Target, the DUF2294 domain-containing protein from Alicyclobacillus: MGVHKGDGRGHRASGARFQQPGARGAKKAYRKGPEQITTRFLGSWAICEMRGTLTGMQKFVAKTAEGPRIVHELRTTFVKQIYKDEAVRKEVEDTVGAKLVQLYCDFDVGSDTAMTVYVFDRPLGLDTHRHTG

Starting minibinder: MILEKKLKKFEKQTEKLDKEFDRILKSGSSESSIDKLEKLLKDAEDIEQRMSFLQALTVLAKAAKERR

All structures and binding effects below were computed rather than measured, and may be in error.

## Design 1

Glu15Leu + Asp22Asn + Glu48Asn was predicted to bind worse than the starting binder, which remained the reference. Only Glu48, on helix 2, had made steady contact, hydrogen bonding to the backbone of target Tyr30 and lying against target Arg31 and Thr55. The shorter asparagine may have fallen short of these partners, but the complex was not reliably modelled and no change was tested alone.

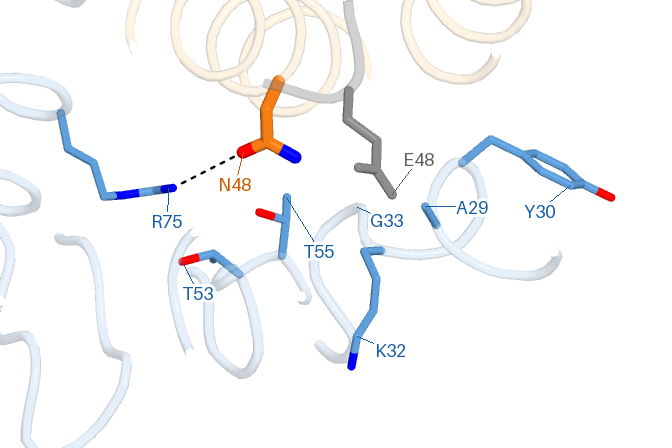
Glu48Asn near target Tyr30, Lys32 and Thr55, with the old side chain in gray, the new one in orange and target residues in blue. Only one of the repeated predictions is pictured each time, with dashes for its possible hydrogen bonds; the text counts only contacts that most of the models share.

## Design 2

Leu3Tyr + Leu57Tyr + Lys65Glu was predicted to diminish binding greatly and was discarded. In the reference, binder Leu3 rested on target Val88 and Glu91, binder Leu57 on target Tyr118, and binder Lys65 on target Thr95. The variant could not be placed with confidence. Crowding by either aromatic ring, or the charge reversal, could have been responsible.

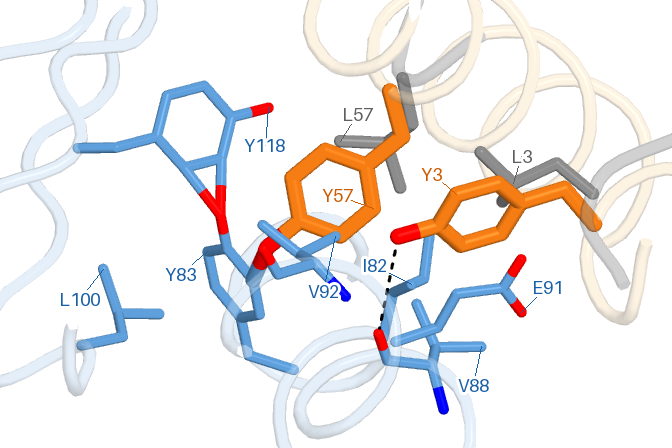
Leu57Tyr and Leu3Tyr with target Val88, Glu91, Val92 and Tyr118.

## Design 3

Leu54Tyr left predicted binding essentially unchanged and was not kept. On helix 2, the leucine had only grazed target Val88, whereas the larger tyrosine lay against both Ile82 and Val88. Meanwhile, binder Glu45 exchanged a hydrogen bond to the backbone of target Met57 for one to target Gln58. The site apparently had room for a ring without rewarding it.

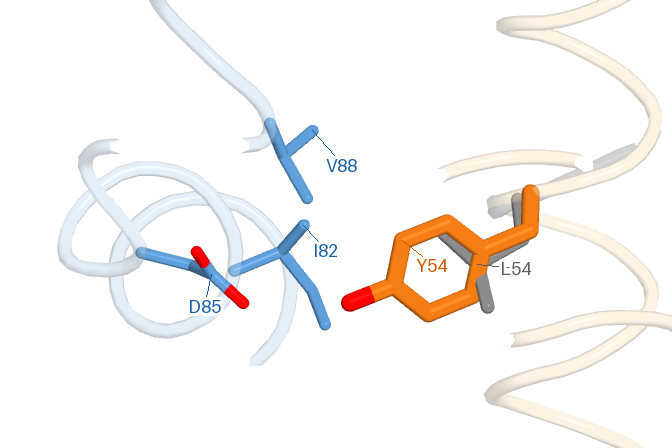
Leu54Tyr beside target Ile82, Asp85 and Val88.

## Design 4

With Leu57Arg, the binder was predicted to bind far worse, and the reference stood. Leu57, on helix 2, had contacted the target strand residue Tyr118, and no dependable arrangement emerged for the arginine variant. A long, charged side chain was probably costly to accommodate in this largely nonpolar region.

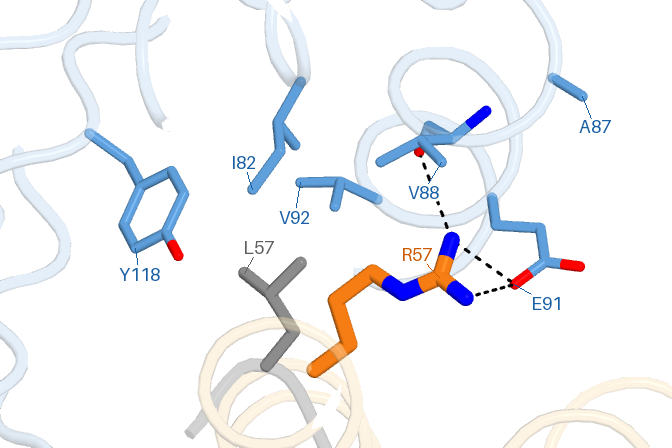
Leu57Arg among target Ile82, Val88, Val92 and Tyr118.

## Design 5

Leu57Gln + Arg67Asn + Arg68Asn was predicted to diminish binding and was set aside. Besides altering the contact with target Tyr118, it replaced both C-terminal arginines. Binder Arg67 had lain along target Phe41, Leu126 and Thr128 and hydrogen bonded to the backbone of Leu126 and Asp127, while binder Arg68 bonded to the backbone of target Thr95 and Val96. Asparagines may have lacked the reach for these bonds, although the model was too uncertain to show this.

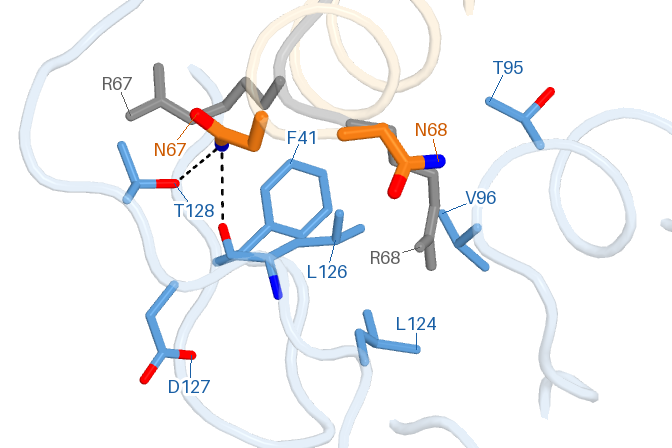
Arg67Asn and Arg68Asn with target Phe41, Thr95, Val96 and Leu126.

## Design 6

Met1Lys + Lys26Trp + Leu60Val was predicted to bind much worse and was dropped. Binder Met1 had touched target Glu91, binder Lys26 had no steady partner, and binder Leu60 had sat on the target's strands at Thr39, Ala46 and Tyr118. Valine is shorter and less suited to a helix, making it a plausible cause, but the changes were not separated and the binder's placement was unresolved.

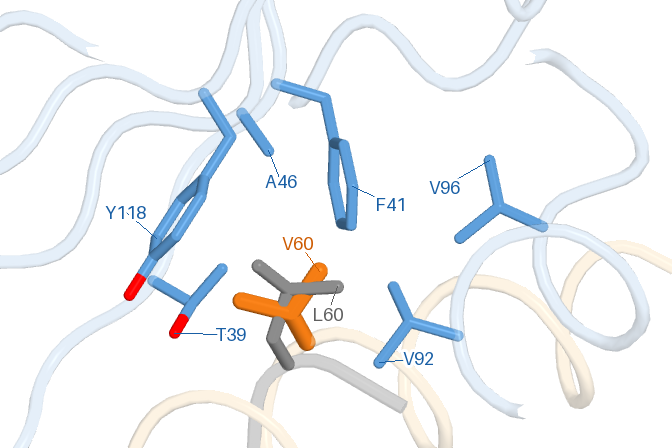
Leu60Val near target Thr39, Phe41, Ala46 and Tyr118.

## Design 7

The combination Glu45Gly + Glu48Trp + Arg67Lys was predicted to diminish binding sharply and was not retained. The two helix 2 glutamates had hydrogen bonded to target Thr55 and to the backbone of target Met57 and Tyr30. Neither replacement offers a side-chain acceptor, glycine tends to loosen helices, and lysine has fewer donors than arginine for the target loop at Leu126. Without a trustworthy model, these explanations remained conjectural.

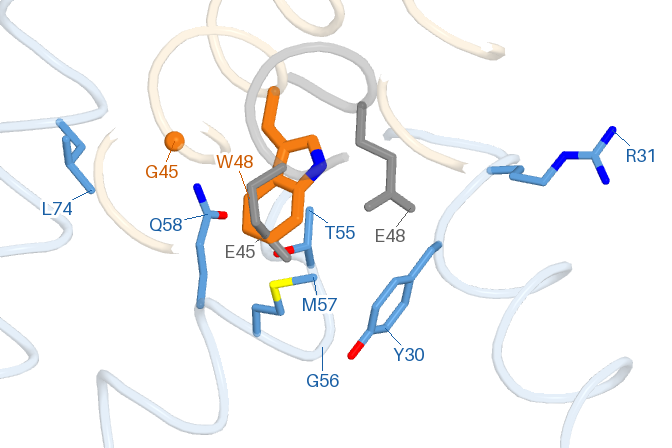
Glu48Trp and Glu45Gly with target Tyr30, Arg31, Thr55 and Met57.

## Design 8

Ala56Gln was predicted to boost binding, and this design became the reference. The alanine, on helix 2, had reached only target Met50. Glutamine extended across target Ile37, Cys48, Met50 and Tyr118 and hydrogen bonded to Tyr118. It probably filled spare room over the strands while giving the tyrosine hydroxyl a polar partner. Elsewhere, binder Asp18 gained a hydrogen bond to target Tyr30.

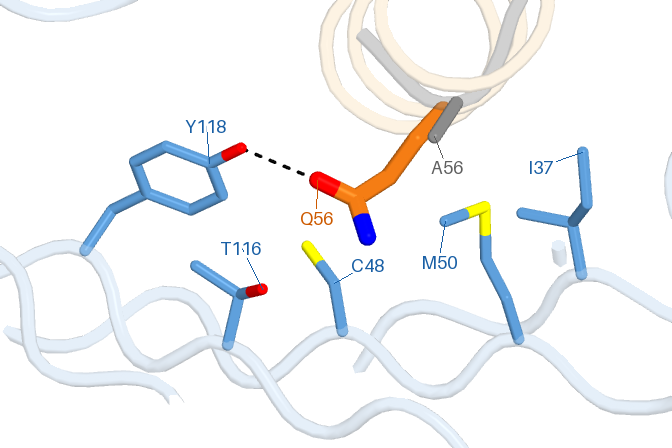
Ala56Gln among target Ile37, Cys48, Met50, Thr116 and Tyr118.

## Design 9

Asp18Glu + Leu41Tyr + Arg67Glu was predicted to bind worse than the new reference and was not kept. Binder residue 18 lost its hydrogen bond to target Tyr30, while Tyr41 made fuller contact with target Met57. Binder Glu67 stayed against target Leu126 and bonded to His131 but gave up Phe41, Thr128 and Thr132. The losses may have outweighed the gains.

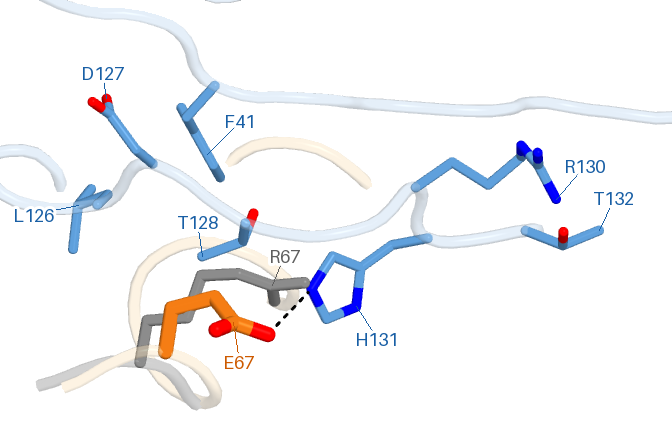
Arg67Glu with target Phe41, Leu126, Thr128 and His131.

## Design 10

Leu3Ile + Gln49Met + Met51Ile was predicted to bind better, and all three changes were carried forward. On helix 2, residue 49 traded a hydrogen bond to target Gln58 for broader packing, adding target Leu74 and Arg75 to its contact with Phe78. Binder Ile3 kept the leucine's contacts, and Ile51 merely brushed target Lys32. A flexible, nonpolar methionine against this target helix seemed the likeliest benefit, though it was not tested alone.

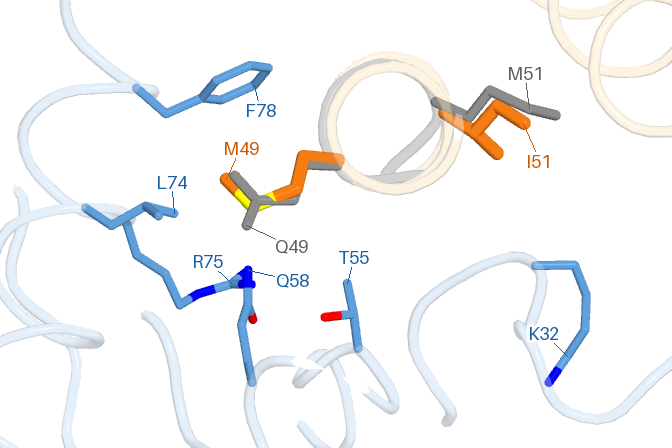
Gln49Met and Met51Ile with target Lys32, Leu74, Arg75 and Phe78.

## Design 11

Lys6Asn was predicted to diminish binding, so the lysine stayed. From helix 1, it had formed a salt bridge with target Asp85 and leaned on target Val88. The short, neutral asparagine lost the bridge and scarcely reached Val88. The binder also shifted, separating its Ile3 from target Val88 and its Leu60 from target Ala46, which suggested that the lysine helped hold it in register.

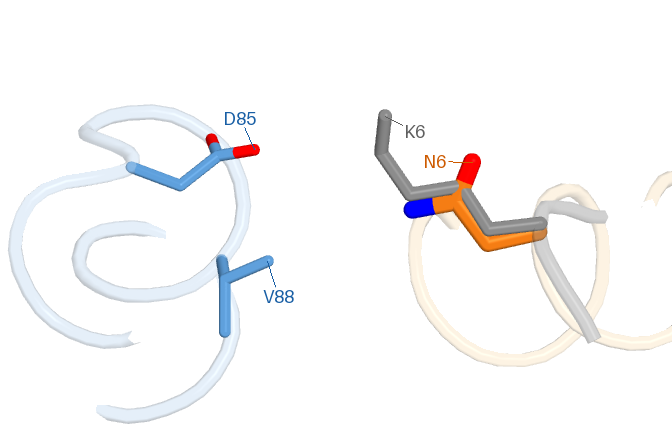
Lys6Asn beside target Asp85 and Val88.

## Design 12

The Leu60Arg variant was predicted to bind far worse and was rejected. Binder Leu60 had nestled among target Thr39, Phe41, Ala46, Cys48 and Tyr118. No convincing complex was obtained with arginine, presumably because this mostly nonpolar pocket offered neither the space nor a countercharge for it.

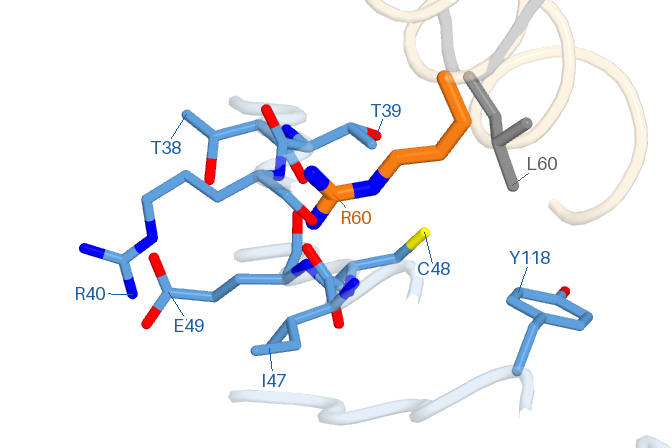
Leu60Arg, with the variant superimposed on the reference, near target Thr39, Cys48 and Tyr118.

## Design 13

Thr14Asp + Arg50Leu + Ala63Ser made no appreciable difference to predicted binding, and the reference was retained. On helix 1, Asp14 formed salt bridges with target Arg12 and Lys32. Binder Leu50 added target Ile82 to the existing contact with Phe78, and binder Ser63 met target Thr39 and Phe41 as alanine had. The contacts did not explain the lack of gain, although exposed salt bridges often contribute little.

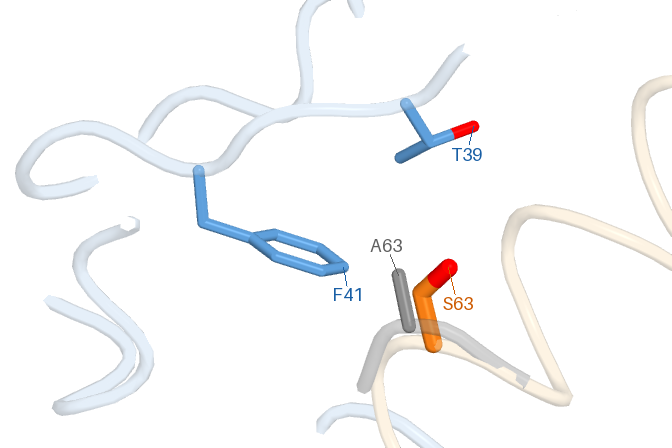
Ala63Ser beside target Thr39 and Phe41.

## Design 14

Glu45Arg + Ser52Asn + Ala61Pro was predicted to diminish binding severely and was discarded. Binder Glu45 had hydrogen bonded to target Thr55 and Gln58, Ser52 had touched target Pro34, and Ala61 had just skimmed target Thr95. The variant's position on the target was uncertain. Proline may have distorted helix 2 next to Leu60, and arginine could not have accepted the glutamate's hydrogen bonds.

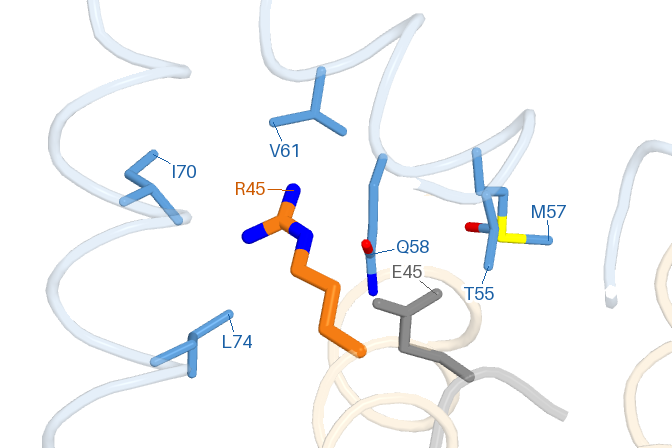
Glu45Arg with target Thr55, Met57, Gln58 and Leu74.

## Design 15

With Ile2Ala, the binder was predicted to bind much worse, and isoleucine was kept. At the start of helix 1, Ile2 had rested on target Ala87 and hydrogen bonded through its backbone to target Glu91. Alanine made no lasting contact, and the binder moved, also pulling Ile3 off target Val88 and Glu91. New contacts with target Met57, Phe60 and Val61 apparently did not make up for releasing the N-terminus.

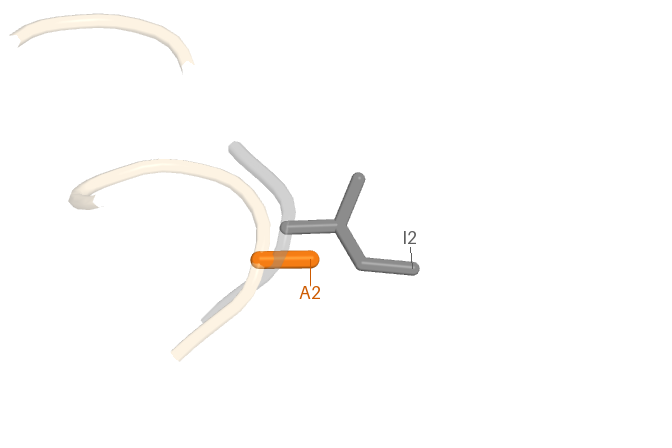
Ile2Ala, with the reference binder superimposed on the new placement and no target residue near enough to draw.

## Design 16

Met1Ser + Glu45Asn + Val59His was predicted to boost binding and became the reference. Binder Ser1 hydrogen bonded to target Glu91, as the methionine's backbone had. Residue 45 left target Thr55 and Gln58 to bond with the backbone of target Leu74. Where valine had only touched target Ile37, His59 also reached Thr38 and hydrogen bonded to Thr39 and the Ile37 backbone, a plausible match for the strand's polar groups. The binder shifted as well, bringing its Thr14 and Asp18 against target Arg31, so no single change could be credited.

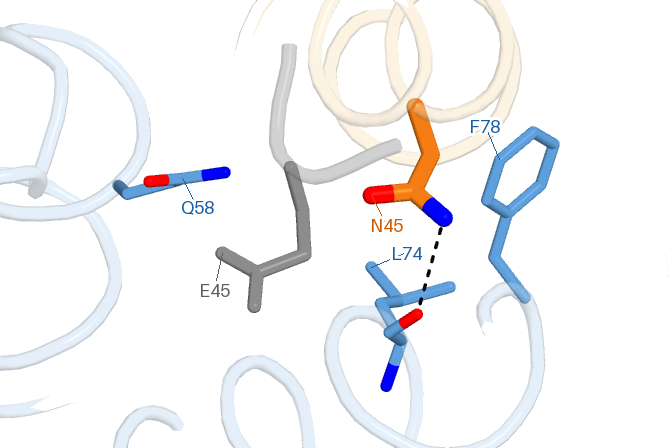
Glu45Asn, with the reference binder superimposed on the new placement, near target Gln58, Leu74 and Phe78.

## Design 17

Leu57Gln was predicted to bind better and was adopted. Glutamine preserved the leucine's contacts with target Val92 and Tyr118 and added a hydrogen bond to Tyr118. Being slim and neutral, it could probably satisfy the hydroxyl without the bulk of tyrosine or the charge of arginine. This hinted that design 5 had suffered from losing its arginines, although the surrounding sequence had since changed.

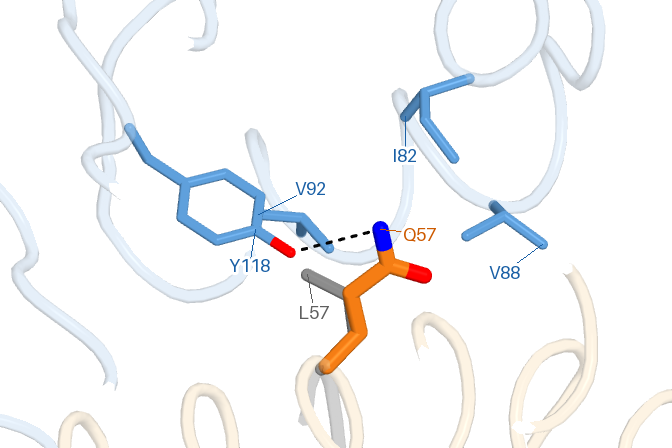
Leu57Gln among target Ile82, Val88, Val92 and Tyr118.

## Design 18

Gln55Lys + Gln57Arg + Ala63Ser was predicted to diminish binding and was not kept. Binder Arg57 left target Tyr118 for a salt bridge with target Glu91, and the binder shifted, its Ser1 and Ile2 losing their hydrogen bonds to that glutamate. Binder Lys55 replaced glancing contacts with a bond to the backbone of target Lys32, while Ser63 kept the alanine's partners. Arginine may have competed with the N-terminus for Glu91, an interpretation consistent with its poor showing alone in design 4.

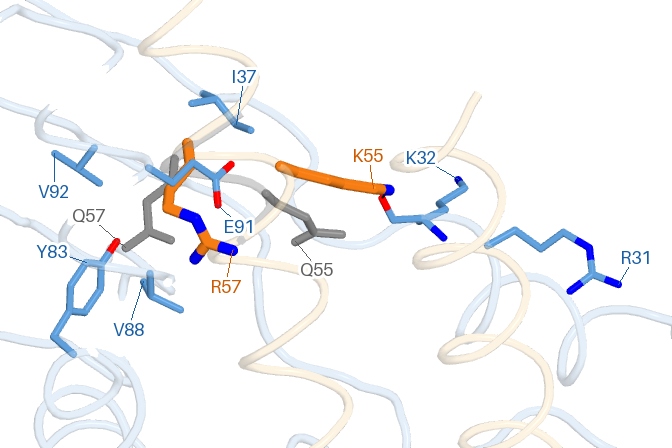
Gln57Arg and Gln55Lys with target Lys32, Val88, Glu91 and Val92.

## Final design and target preferences

Design 17 was the best overall and was predicted to bind far better than the starting binder, with a confidently modelled interface. It carried Met1Ser + Leu3Ile + Glu45Asn + Gln49Met + Met51Ile + Ala56Gln + Leu57Gln + Val59His.

Final sequence: SIIEKKLKKFEKQTEKLDKEFDRILKSGSSESSIDKLEKLLKDANDIEMRISFLQQQTHLAKAAKERR

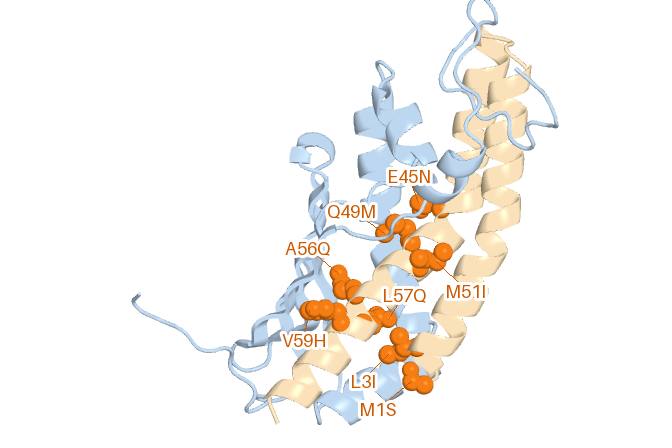
The final complex, with the target in pale blue, the binder in pale orange and side chains that differ from the start as orange spheres.

The predictions favored a helix 2 that covered the target's strands with a nonpolar Leu60 and nearby neutral hydrogen-bonding side chains. Glutamines at binder positions 56 and 57, both bonded to target Tyr118, were each supported by a single change. So were a sizeable hydrophobic residue at position 2, against target Ala87, and a long, positive one at position 6, paired with target Asp85.

Evidence from combined changes, and thus less certain, favored methionine at binder position 49 against target Phe78, histidine at 59 beside target Ile37 and Thr39, asparagine at 45, and arginines at 67 and 68 to reach the target's backbone.

The predictions disfavored arginine at binder positions 57 and 60 and the shortening of Ile2 or Lys6, and possibly glycine or proline within helix 2. Extra contacts from positions 14, 50 and 54 brought no evident gain.